Fitting a minibinder to the helical surface of flagellar protein FlgN

The chemical problem at this site on FlgN is how to cover a long strip of leucine, methionine and valine side chains while accommodating the polar groups among them. Burying nonpolar surface is generally favorable, but a polar group that loses its water needs a new partner.

Target sequence: MTDALQRLIEALRDELQQYGEMLALLDQQQEQVCARVADDLLATVAHIQEHGTVMQGARRQREECRTAVARTLGLHDEATFLELLPRLPVNFRPLVQALVDENNDLLRRVQQRARQNHFLLSRSMELMQSVIGSLVPQARPLTYGHAGVMASPTLPSRTLYDAVG

Starting binder, 63 residues: SLEELLEGYKTEKSETESLLKYLEENGLGSEEKIFTVKMYIVYLAVWIIQVKAAIKEEKEANQ

In silico complex, binder last:
């Protein structure tokens, strides 16, 4: 019991740290888009991709630890934190509640910042396409049908930012 | 499809790189416009990375 609970607490803390680091990377990306620093932006995007994999690992570890605690408490494997909390030792409930709340808050912020950055990147590309169009007379778009369609579908479900969810 | 989108971004990047080469070899375009073309190439590279990640995620979800 206590061993499984300590591992869960450690996993929640590790997950929280990974969300915080991802949020910092996304904040850095947003600043780089606004300041138009191209070389730094590409490196930051690569770091975000790598960190997405780390976050998925932390989420899987936390789920394994949650399941282990659920089994110790005689609950089913899919028991939620809402179901677990009343069954935990009273002295651990505030800590676990706080960690879960903080993790949910940071995850929401990561998701929101990722959506904002996606929009900014799409808008920035549209503006650059306009400038490039002025370099090639006759209003011939530099983008073919794929790029024109991309201006509409850039909000879909399968970007690196959605890998967080 | 995401694969069609990926090929579109790759093609656009290649064509934009050719445009940049032409402009530089012929001394065409202001410094600001050349910088914008270079930035666009980088942004296309960023989108290519993002689409590749989305394709990988889609394949893993389907297993």
């Amino acid at each position: 019991m206590t061993d499984a609970l300590q591992r869960l607490i450690e996993a929640l803390r590790d997950e929280l740290q990974q969300y915080g680091e991802m949020l910092a990377l996304l904040d850095q990306q947003q600043e780089q888009v606004c300041a138009r620093v191209a070389d730094d932006l590409l490196a930051t995007v690569a770091h975000i991709q790598e960190h997405g994999t780390v976050m998925q690992g932390a989420r899987r570890q936390r789920e394994e630890c949650r399941t282990a605690v659920a089994r110790t408490l005689g609950l089913h494997d899919e028991a939620t934190f809402l179901e677990l909390l009343p069954r935990l030792p009273v002295n651990f409930r505030p800590l676990v509640q706080a960690l879960v709340d903080e993790n949910n808050d940071l995850l929401r912020r990561v998701q929101q910042r990722a959506r904002q950055n996606h929009f900014l990147l799409s808008r920035s590309m549209e503006l650059m396409q306009s400038v490039i169009g002025s370099l090639v007379p006759q209003a011939r778009p530099l983008t073919y049908g794929h790029a024109g369609v991309m201006a509409s579908p850039t909000l879909p479900s399968r970007t690196l930012y959605d890998a967080v969810g | 499809s995401l694969e069609e989108l990926l090929e579109g971004y790759k093609t656009e990047k290649s064509e934009t790189e050719s445009l940049l080469k032409y402009l530089e070899e012929n001394g065409l375009g202001s410094e600001e416009k050349i910088f914008t073309v270079k930035m666009y190439i980088v942004y296309l590279a960023v989108w290519i990375i993002q689409v590749k990640a989305a394709i990988k995620e889609e394949k893993e979800a389907n297993q």

The binder mainly uses its second helix. At the start, its Y40, Y43 and W47 gather around target M125, while its V42, V46 and I49 lie along the target stretch from A38 to Q49. All structures and binding effects here are a prediction model's presumably reasonable guesses, and none is measured. Substitutions always refer to the binder, and each variant is built on and compared with the running best.

1. L5Q+Y43M leaves computed binding about the same. Position 5, in the first helix, only grazes the target either way. In the second helix, methionine keeps the tyrosine's contacts with target L121, S124, M125 and M128, losing L41. A flexible nonpolar side chain seems able to do much of the ring's job here. The starting design remains the running best.

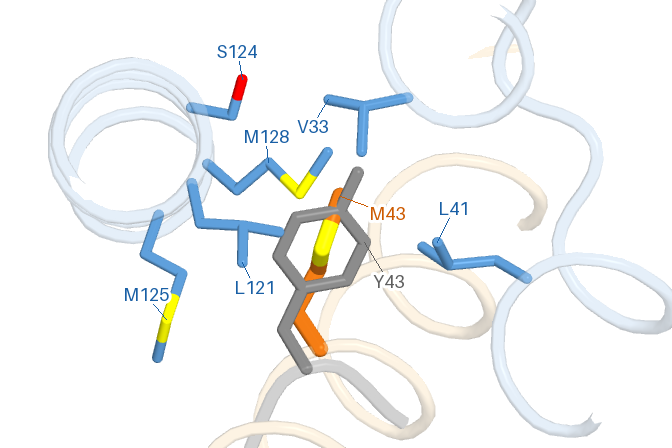
Y43M beside target L41, L121, S124, M125 and M128, with the old side chain gray, the new one orange and the target's residues blue. Here and below, any dashes link polar atoms that lie close in one sampled model; the text goes by what most predictions agree on, which may be fewer bonds.

2. E4L+E57K makes no appreciable difference in silico. Position 4 has no consistent partner before or after. Binder E57 only skims target R158, whereas the lysine rests against target D162 and hydrogen bonds to its backbone. The pose shifts too, but the new arrangement brings no net benefit, and neither substitution is kept.

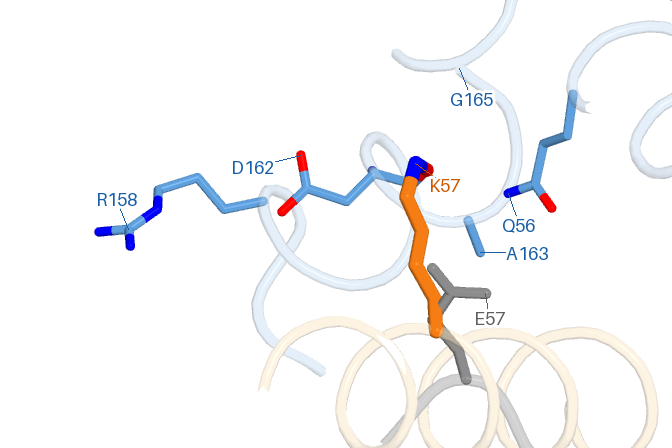
E57K with target R158, D162 and A163.

3. I49Y is a poorer predicted binder. The isoleucine, in the second helix, sits against target V45 and Q49, and with tyrosine the binder cannot be placed reliably. The larger ring may not fit that space, although there are no trustworthy new contacts to confirm this.

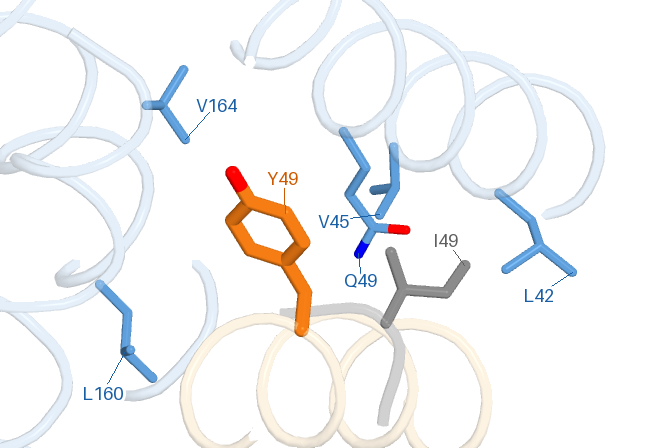
I49Y with target L42, V45 and Q49.

4. With Y40D, computed binding drops sharply. Binder Y40 lies across target M125, M128, Q129 and I132 and hydrogen bonds to Q129. The variant has no dependable pose. A likely reason is that aspartate is too short to cover this largely nonpolar patch and brings a charge that is costly to bury.

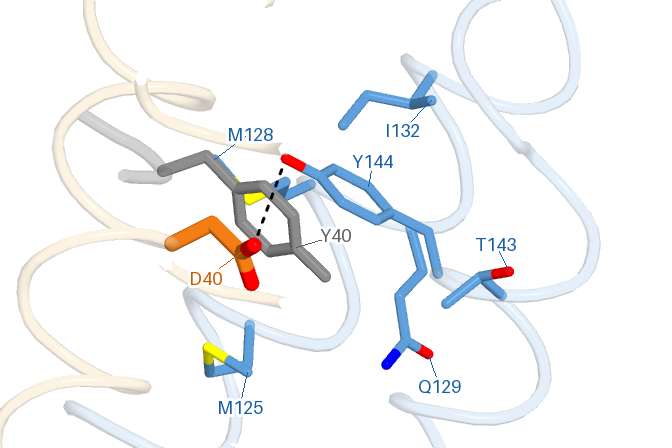
Y40D with target M125, M128, Q129 and I132.

5. E12Y underperforms in silico. The glutamate, in the first helix, only brushes target L142, and the tyrosine variant's placement is uncertain. So marginal a contact does not explain the loss.

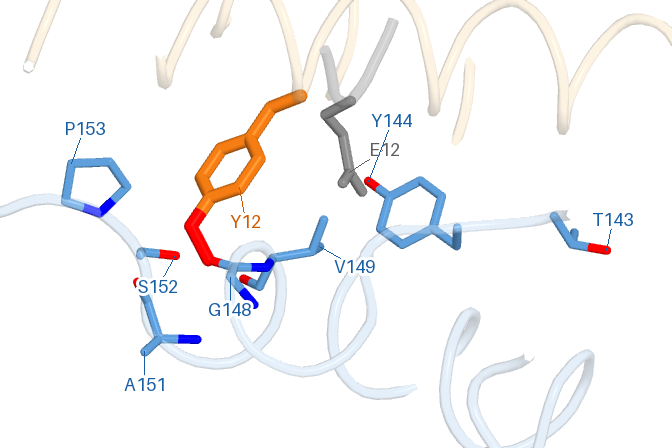
E12Y with target T143, Y144, V149 and P153.

6. E12W+E57V is expected to bind about as well as the running best. The pose shifts, and tryptophan exchanges the glutamate's faint contact with target L142 for packing along target M150 through P153. Valine at 57 still only skims target R158. Extra contact need not mean stronger predicted binding, and the pair is set aside.

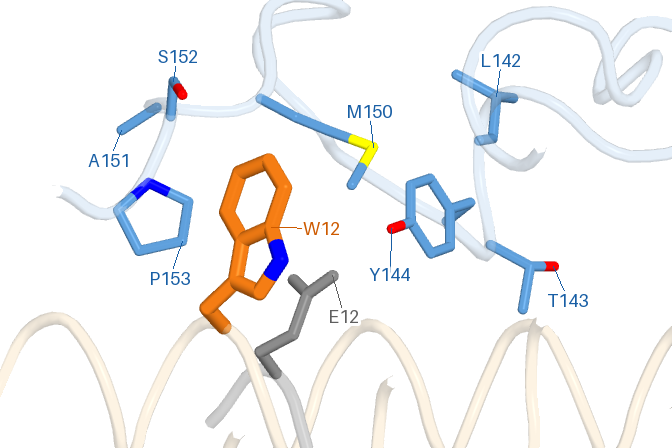
E12W with target L142, M150, A151, S152 and P153.

7. F35H outperforms the starting design in silico. Phenylalanine, early in the second helix, hardly reaches target R36, while histidine hydrogen bonds to that residue's backbone. The gain plausibly comes from replacing an underused hydrophobic ring with one that can pair with a polar group. This variant becomes the running best.

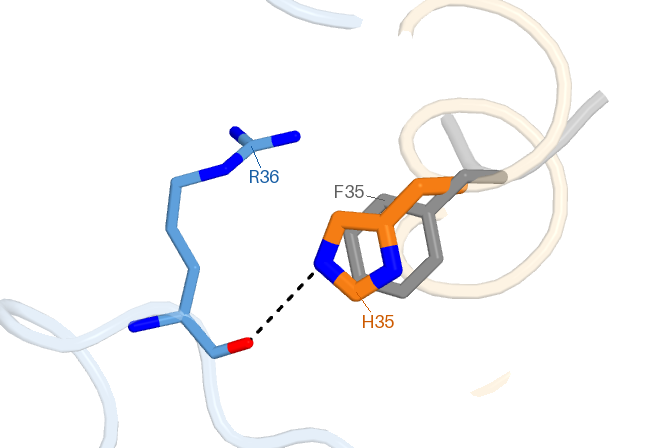
F35H with target R36.

8. E15Y+Y40D makes the modelled interaction much weaker. In the running best, binder E15 forms a salt bridge with target R140, and binder Y40 covers target M125, M128 and I132. No reliable pose emerges once both are replaced. Y40D alone already causes a large drop, so it probably accounts for this one, leaving the effect of E15Y unknown.

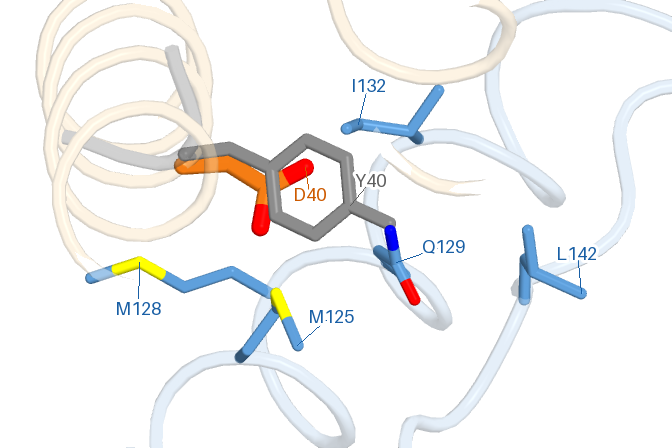
Y40D with target M125, M128, Q129, I132 and L142.

9. A53G leaves predicted binding essentially level. Alanine, late in the second helix, lightly touches target Q49 and T154, and glycine retains only the touch on Q49. The methyl group appears to contribute little here, but removing it gains nothing, so alanine stays.

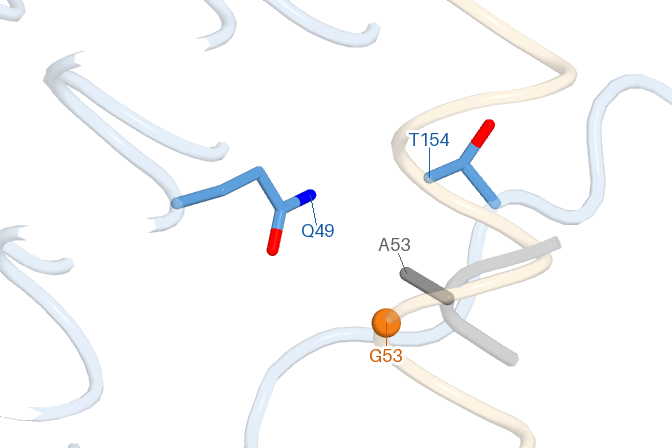
A53G with target Q49 and T154.

10. Y9D+L19I performs about like the running best in silico. Both sites are in the first helix. Position 9 goes from no stable contact to grazing target H146, and isoleucine at 19 meets target V136 as leucine does. Elsewhere, binder Y43 gains a hydrogen bond to the backbone of target V33 and binder Q50 meets target P153, while binder H35 loses its hydrogen bond. These changes may offset each other, and the pair is not kept.

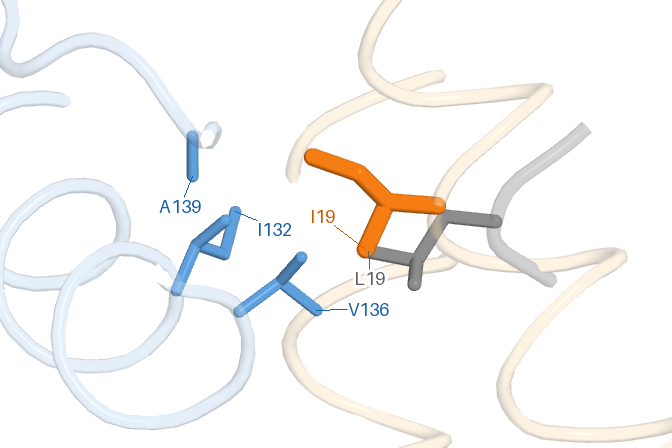
L19I with target I132, V136 and A139.

11. T36D is expected to be a weaker binder. Threonine hydrogen bonds to target R36 while nestling against target M128 and V131. Aspartate makes a salt bridge with that arginine but loses V131. Binder M39 also comes off target M128, though binder W47 picks up target P153. The position seems to suit threonine's mix of hydroxyl and methyl groups better than a full charge.

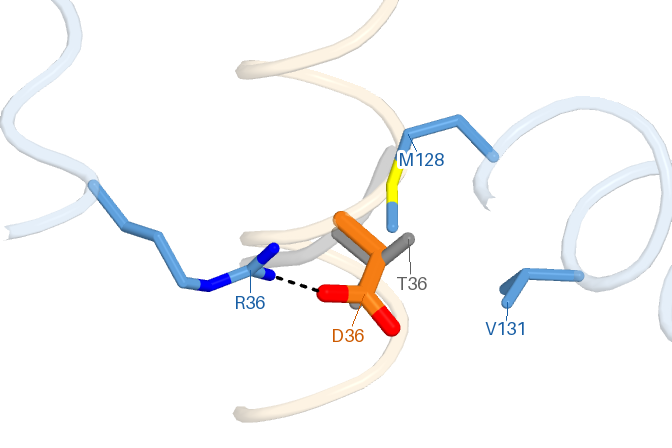
T36D with target R36, M128 and V131.

12. Y40I underperforms by a wide margin in silico. The tyrosine's packing against target M125, M128 and I132 gives way to a complex that cannot be modelled with confidence. Since both isoleucine and aspartate fare badly, charge cannot be the whole explanation. The reach and broad face of the aromatic ring probably matter.

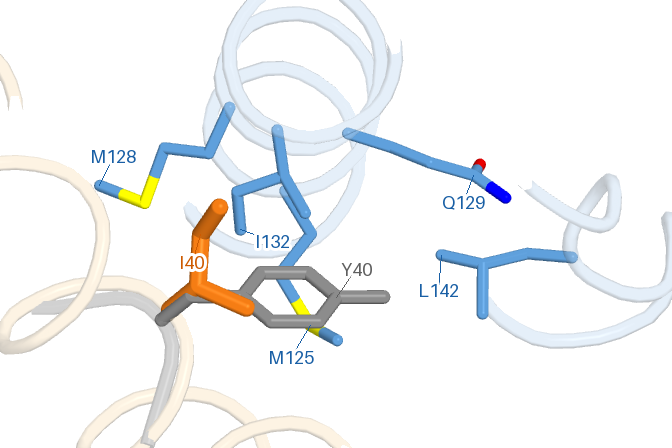
Y40I, laid onto the earlier design's pose, with target M125, M128, Q129 and I132.

13. With K33Y, computed binding holds steady. Lysine, near the start of the second helix, leans on target L135. Tyrosine adds target V131 and I132, with a hydrogen bond to the latter's backbone. Binder V37 also reaches target I132, while binder M39 loses target M128. The contacts do not show why these additions bring no gain, and lysine stays.

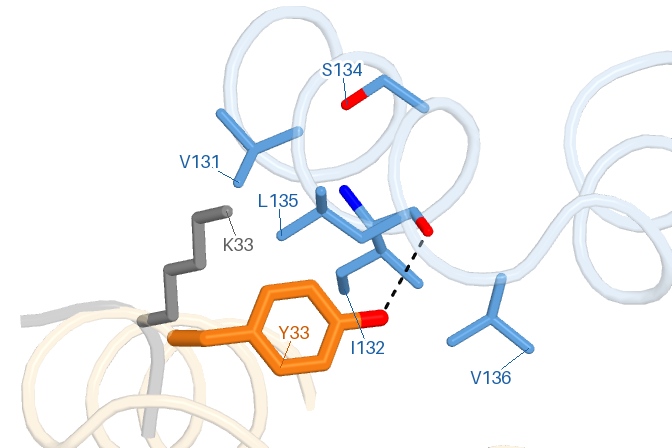
K33Y with target V131, I132 and L135.

14. M39D strengthens the modelled interaction. Methionine, in the second helix, touches target R36, V37, A38 and M128. Aspartate keeps M128 and forms a salt bridge with R36. Binder K33 gains target V131 and binder V46 gains target L42, although binder H35 loses its hydrogen bond. Position 39 seems a better place than 36 for pairing with the arginine, perhaps because the threonine remains in place. M39D joins F35H in the running best.

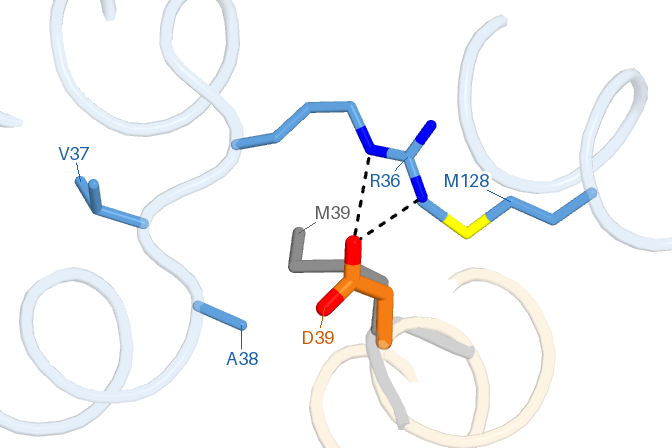
M39D with target R36, V37, A38 and M128.

15. L19F+Y40K is a far poorer predicted binder. Position 19 moves from target V136 to I132. Lysine at 40 still reaches target M125 and I132 and hydrogen bonds to Q129, but no longer covers M128. Binder T36 also loses its hydrogen bond to target R36, and binder K33 loses target V131. L19F may contribute, but the other replacements at 40 point to the missing ring, for which a hydrogen bond apparently cannot compensate.

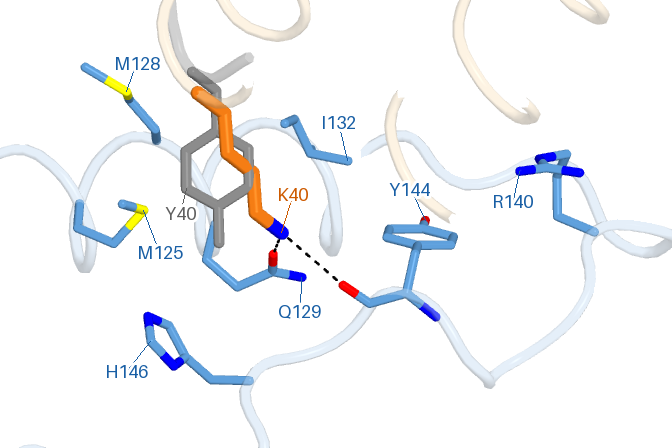
Y40K with target M125, M128, Q129 and I132.

16. With K33Q+W47E, computed binding goes up. Glutamine keeps the lysine's contacts with target V131 and L135. At 47, glutamate retains target L121 and M125, presumably through its methylene groups, and gives up the tryptophan's contacts with target H118 and M150. The pose shifts, bringing binder Y43 onto target A38 and binder I49 onto target V45. Less bulk may let the helix settle better, but neither substitution is tested alone, so the credit belongs to the pair. Both are carried forward.

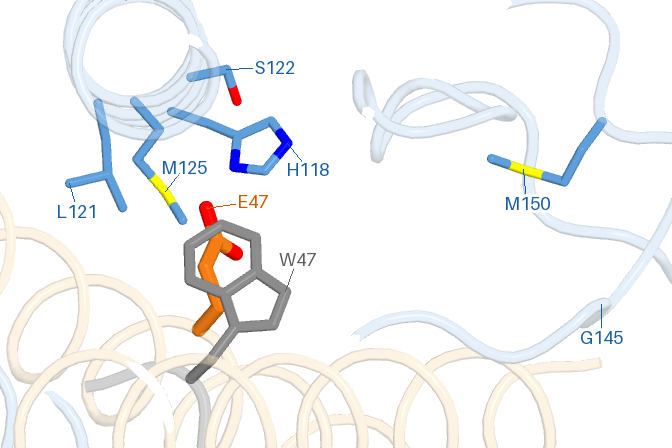
W47E with target H118, L121, M125 and M150.

17. E47D weakens the modelled interaction. Aspartate has the same charge but is a methylene shorter, and it keeps target M125 while losing L121. Binder Q33, V42 and Y43 lose target V131, L42 and A38, respectively. A new salt bridge from binder E32 to target R36 apparently does not make up for this, suggesting that reach matters at 47.

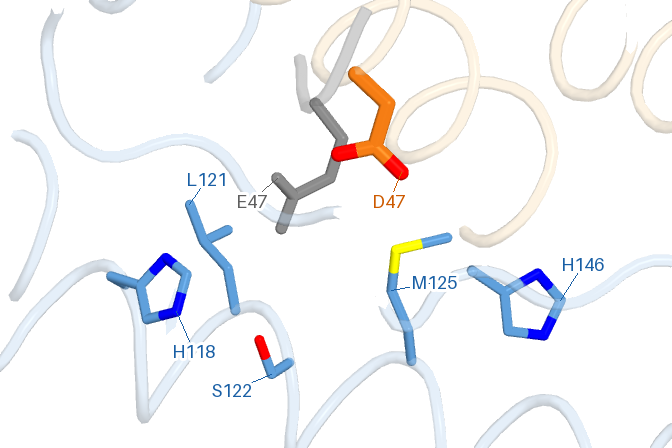
E47D with target H118, L121, S122 and M125.

18. E47Q leaves predicted binding about unchanged. Glutamine is neutral, matches glutamate in length, and touches the same target residues, L121 and M125. Taken with the aspartate result, this suggests that length counts for more than negative charge here. The running best keeps glutamate.

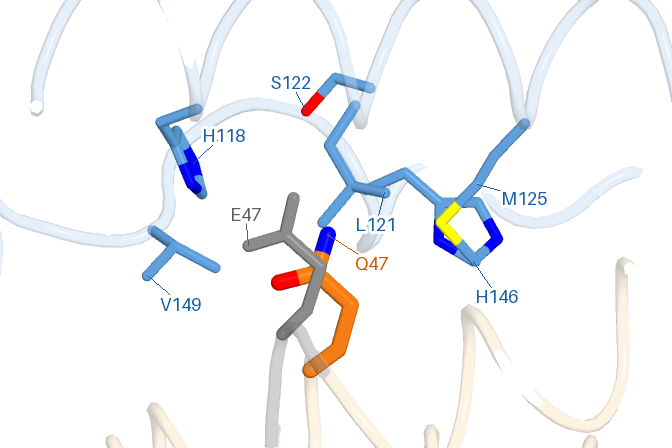
E47Q with target H118, L121, S122 and M125.

19. L19T is on a par with the running best in silico. Leucine rests against target V136 and L142, whereas the smaller threonine only brushes V136. Binder A54 gains target P153, and binder Q33 loses target V131. This first-helix packing appears dispensable, but the substitution offers no advantage and is not kept.

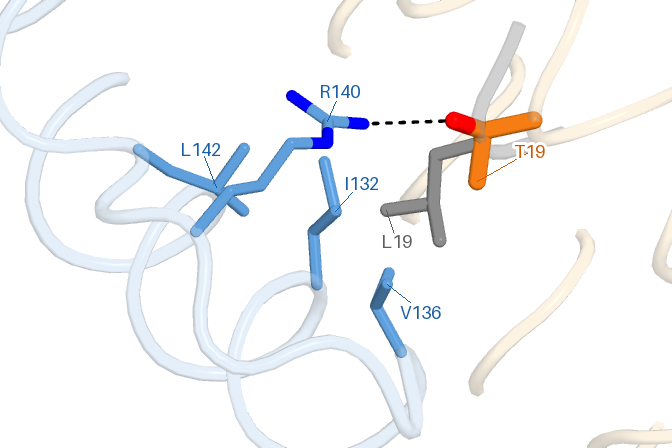
L19T with target I132, V136, R140 and L142.

The overall best is variant 16, which carries K33Q+F35H+M39D+W47E relative to the start. It is expected to be a much stronger binder than the starting design, and its interface is predicted with confidence.

Final sequence: SLEELLEGYKTEKSETESLLKYLEENGLGSEEQIHTVKDYIVYLAVEIIQVKAAIKEEKEANQ

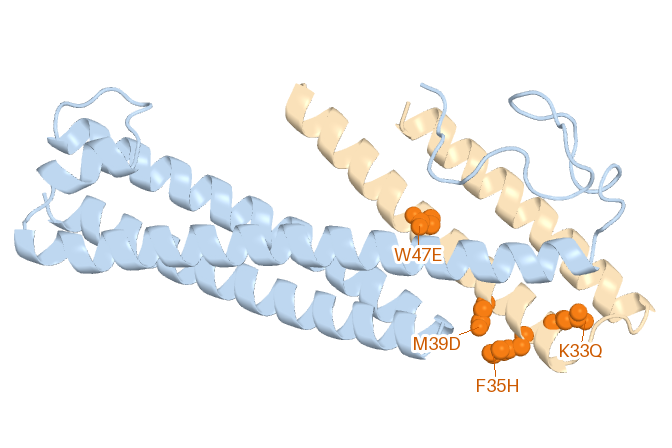
The whole final complex, with the target pale blue, the binder pale orange and the side chains that differ from the start as orange spheres.

For this target, the predictions favor a helix built around a tyrosine at binder position 40, covering target M125, M128 and I132 and able to hydrogen bond to target Q129. Binder Y43 and L44 extend that nonpolar cover, with methionine apparently tolerated at 43. Compact aliphatic side chains at 42, 46 and 49 fit the target helix bearing L41, L42 and V45.

Around target R36, the favored arrangement is threonine at binder position 36, aspartate at 39 and histidine at 35, although the histidine's hydrogen bond does not persist in the final model. Position 47 suits glutamate or glutamine, long enough to reach both target L121 and M125, in a design that also has glutamine at 33 against target V131 and L135.

The predictions argue most strongly against giving up the ring at 40. They also disfavor tyrosine at 49 or 12, and aspartate at 36 or 47, where nonpolar contacts are lost and computed binding falls even though a new salt bridge appears.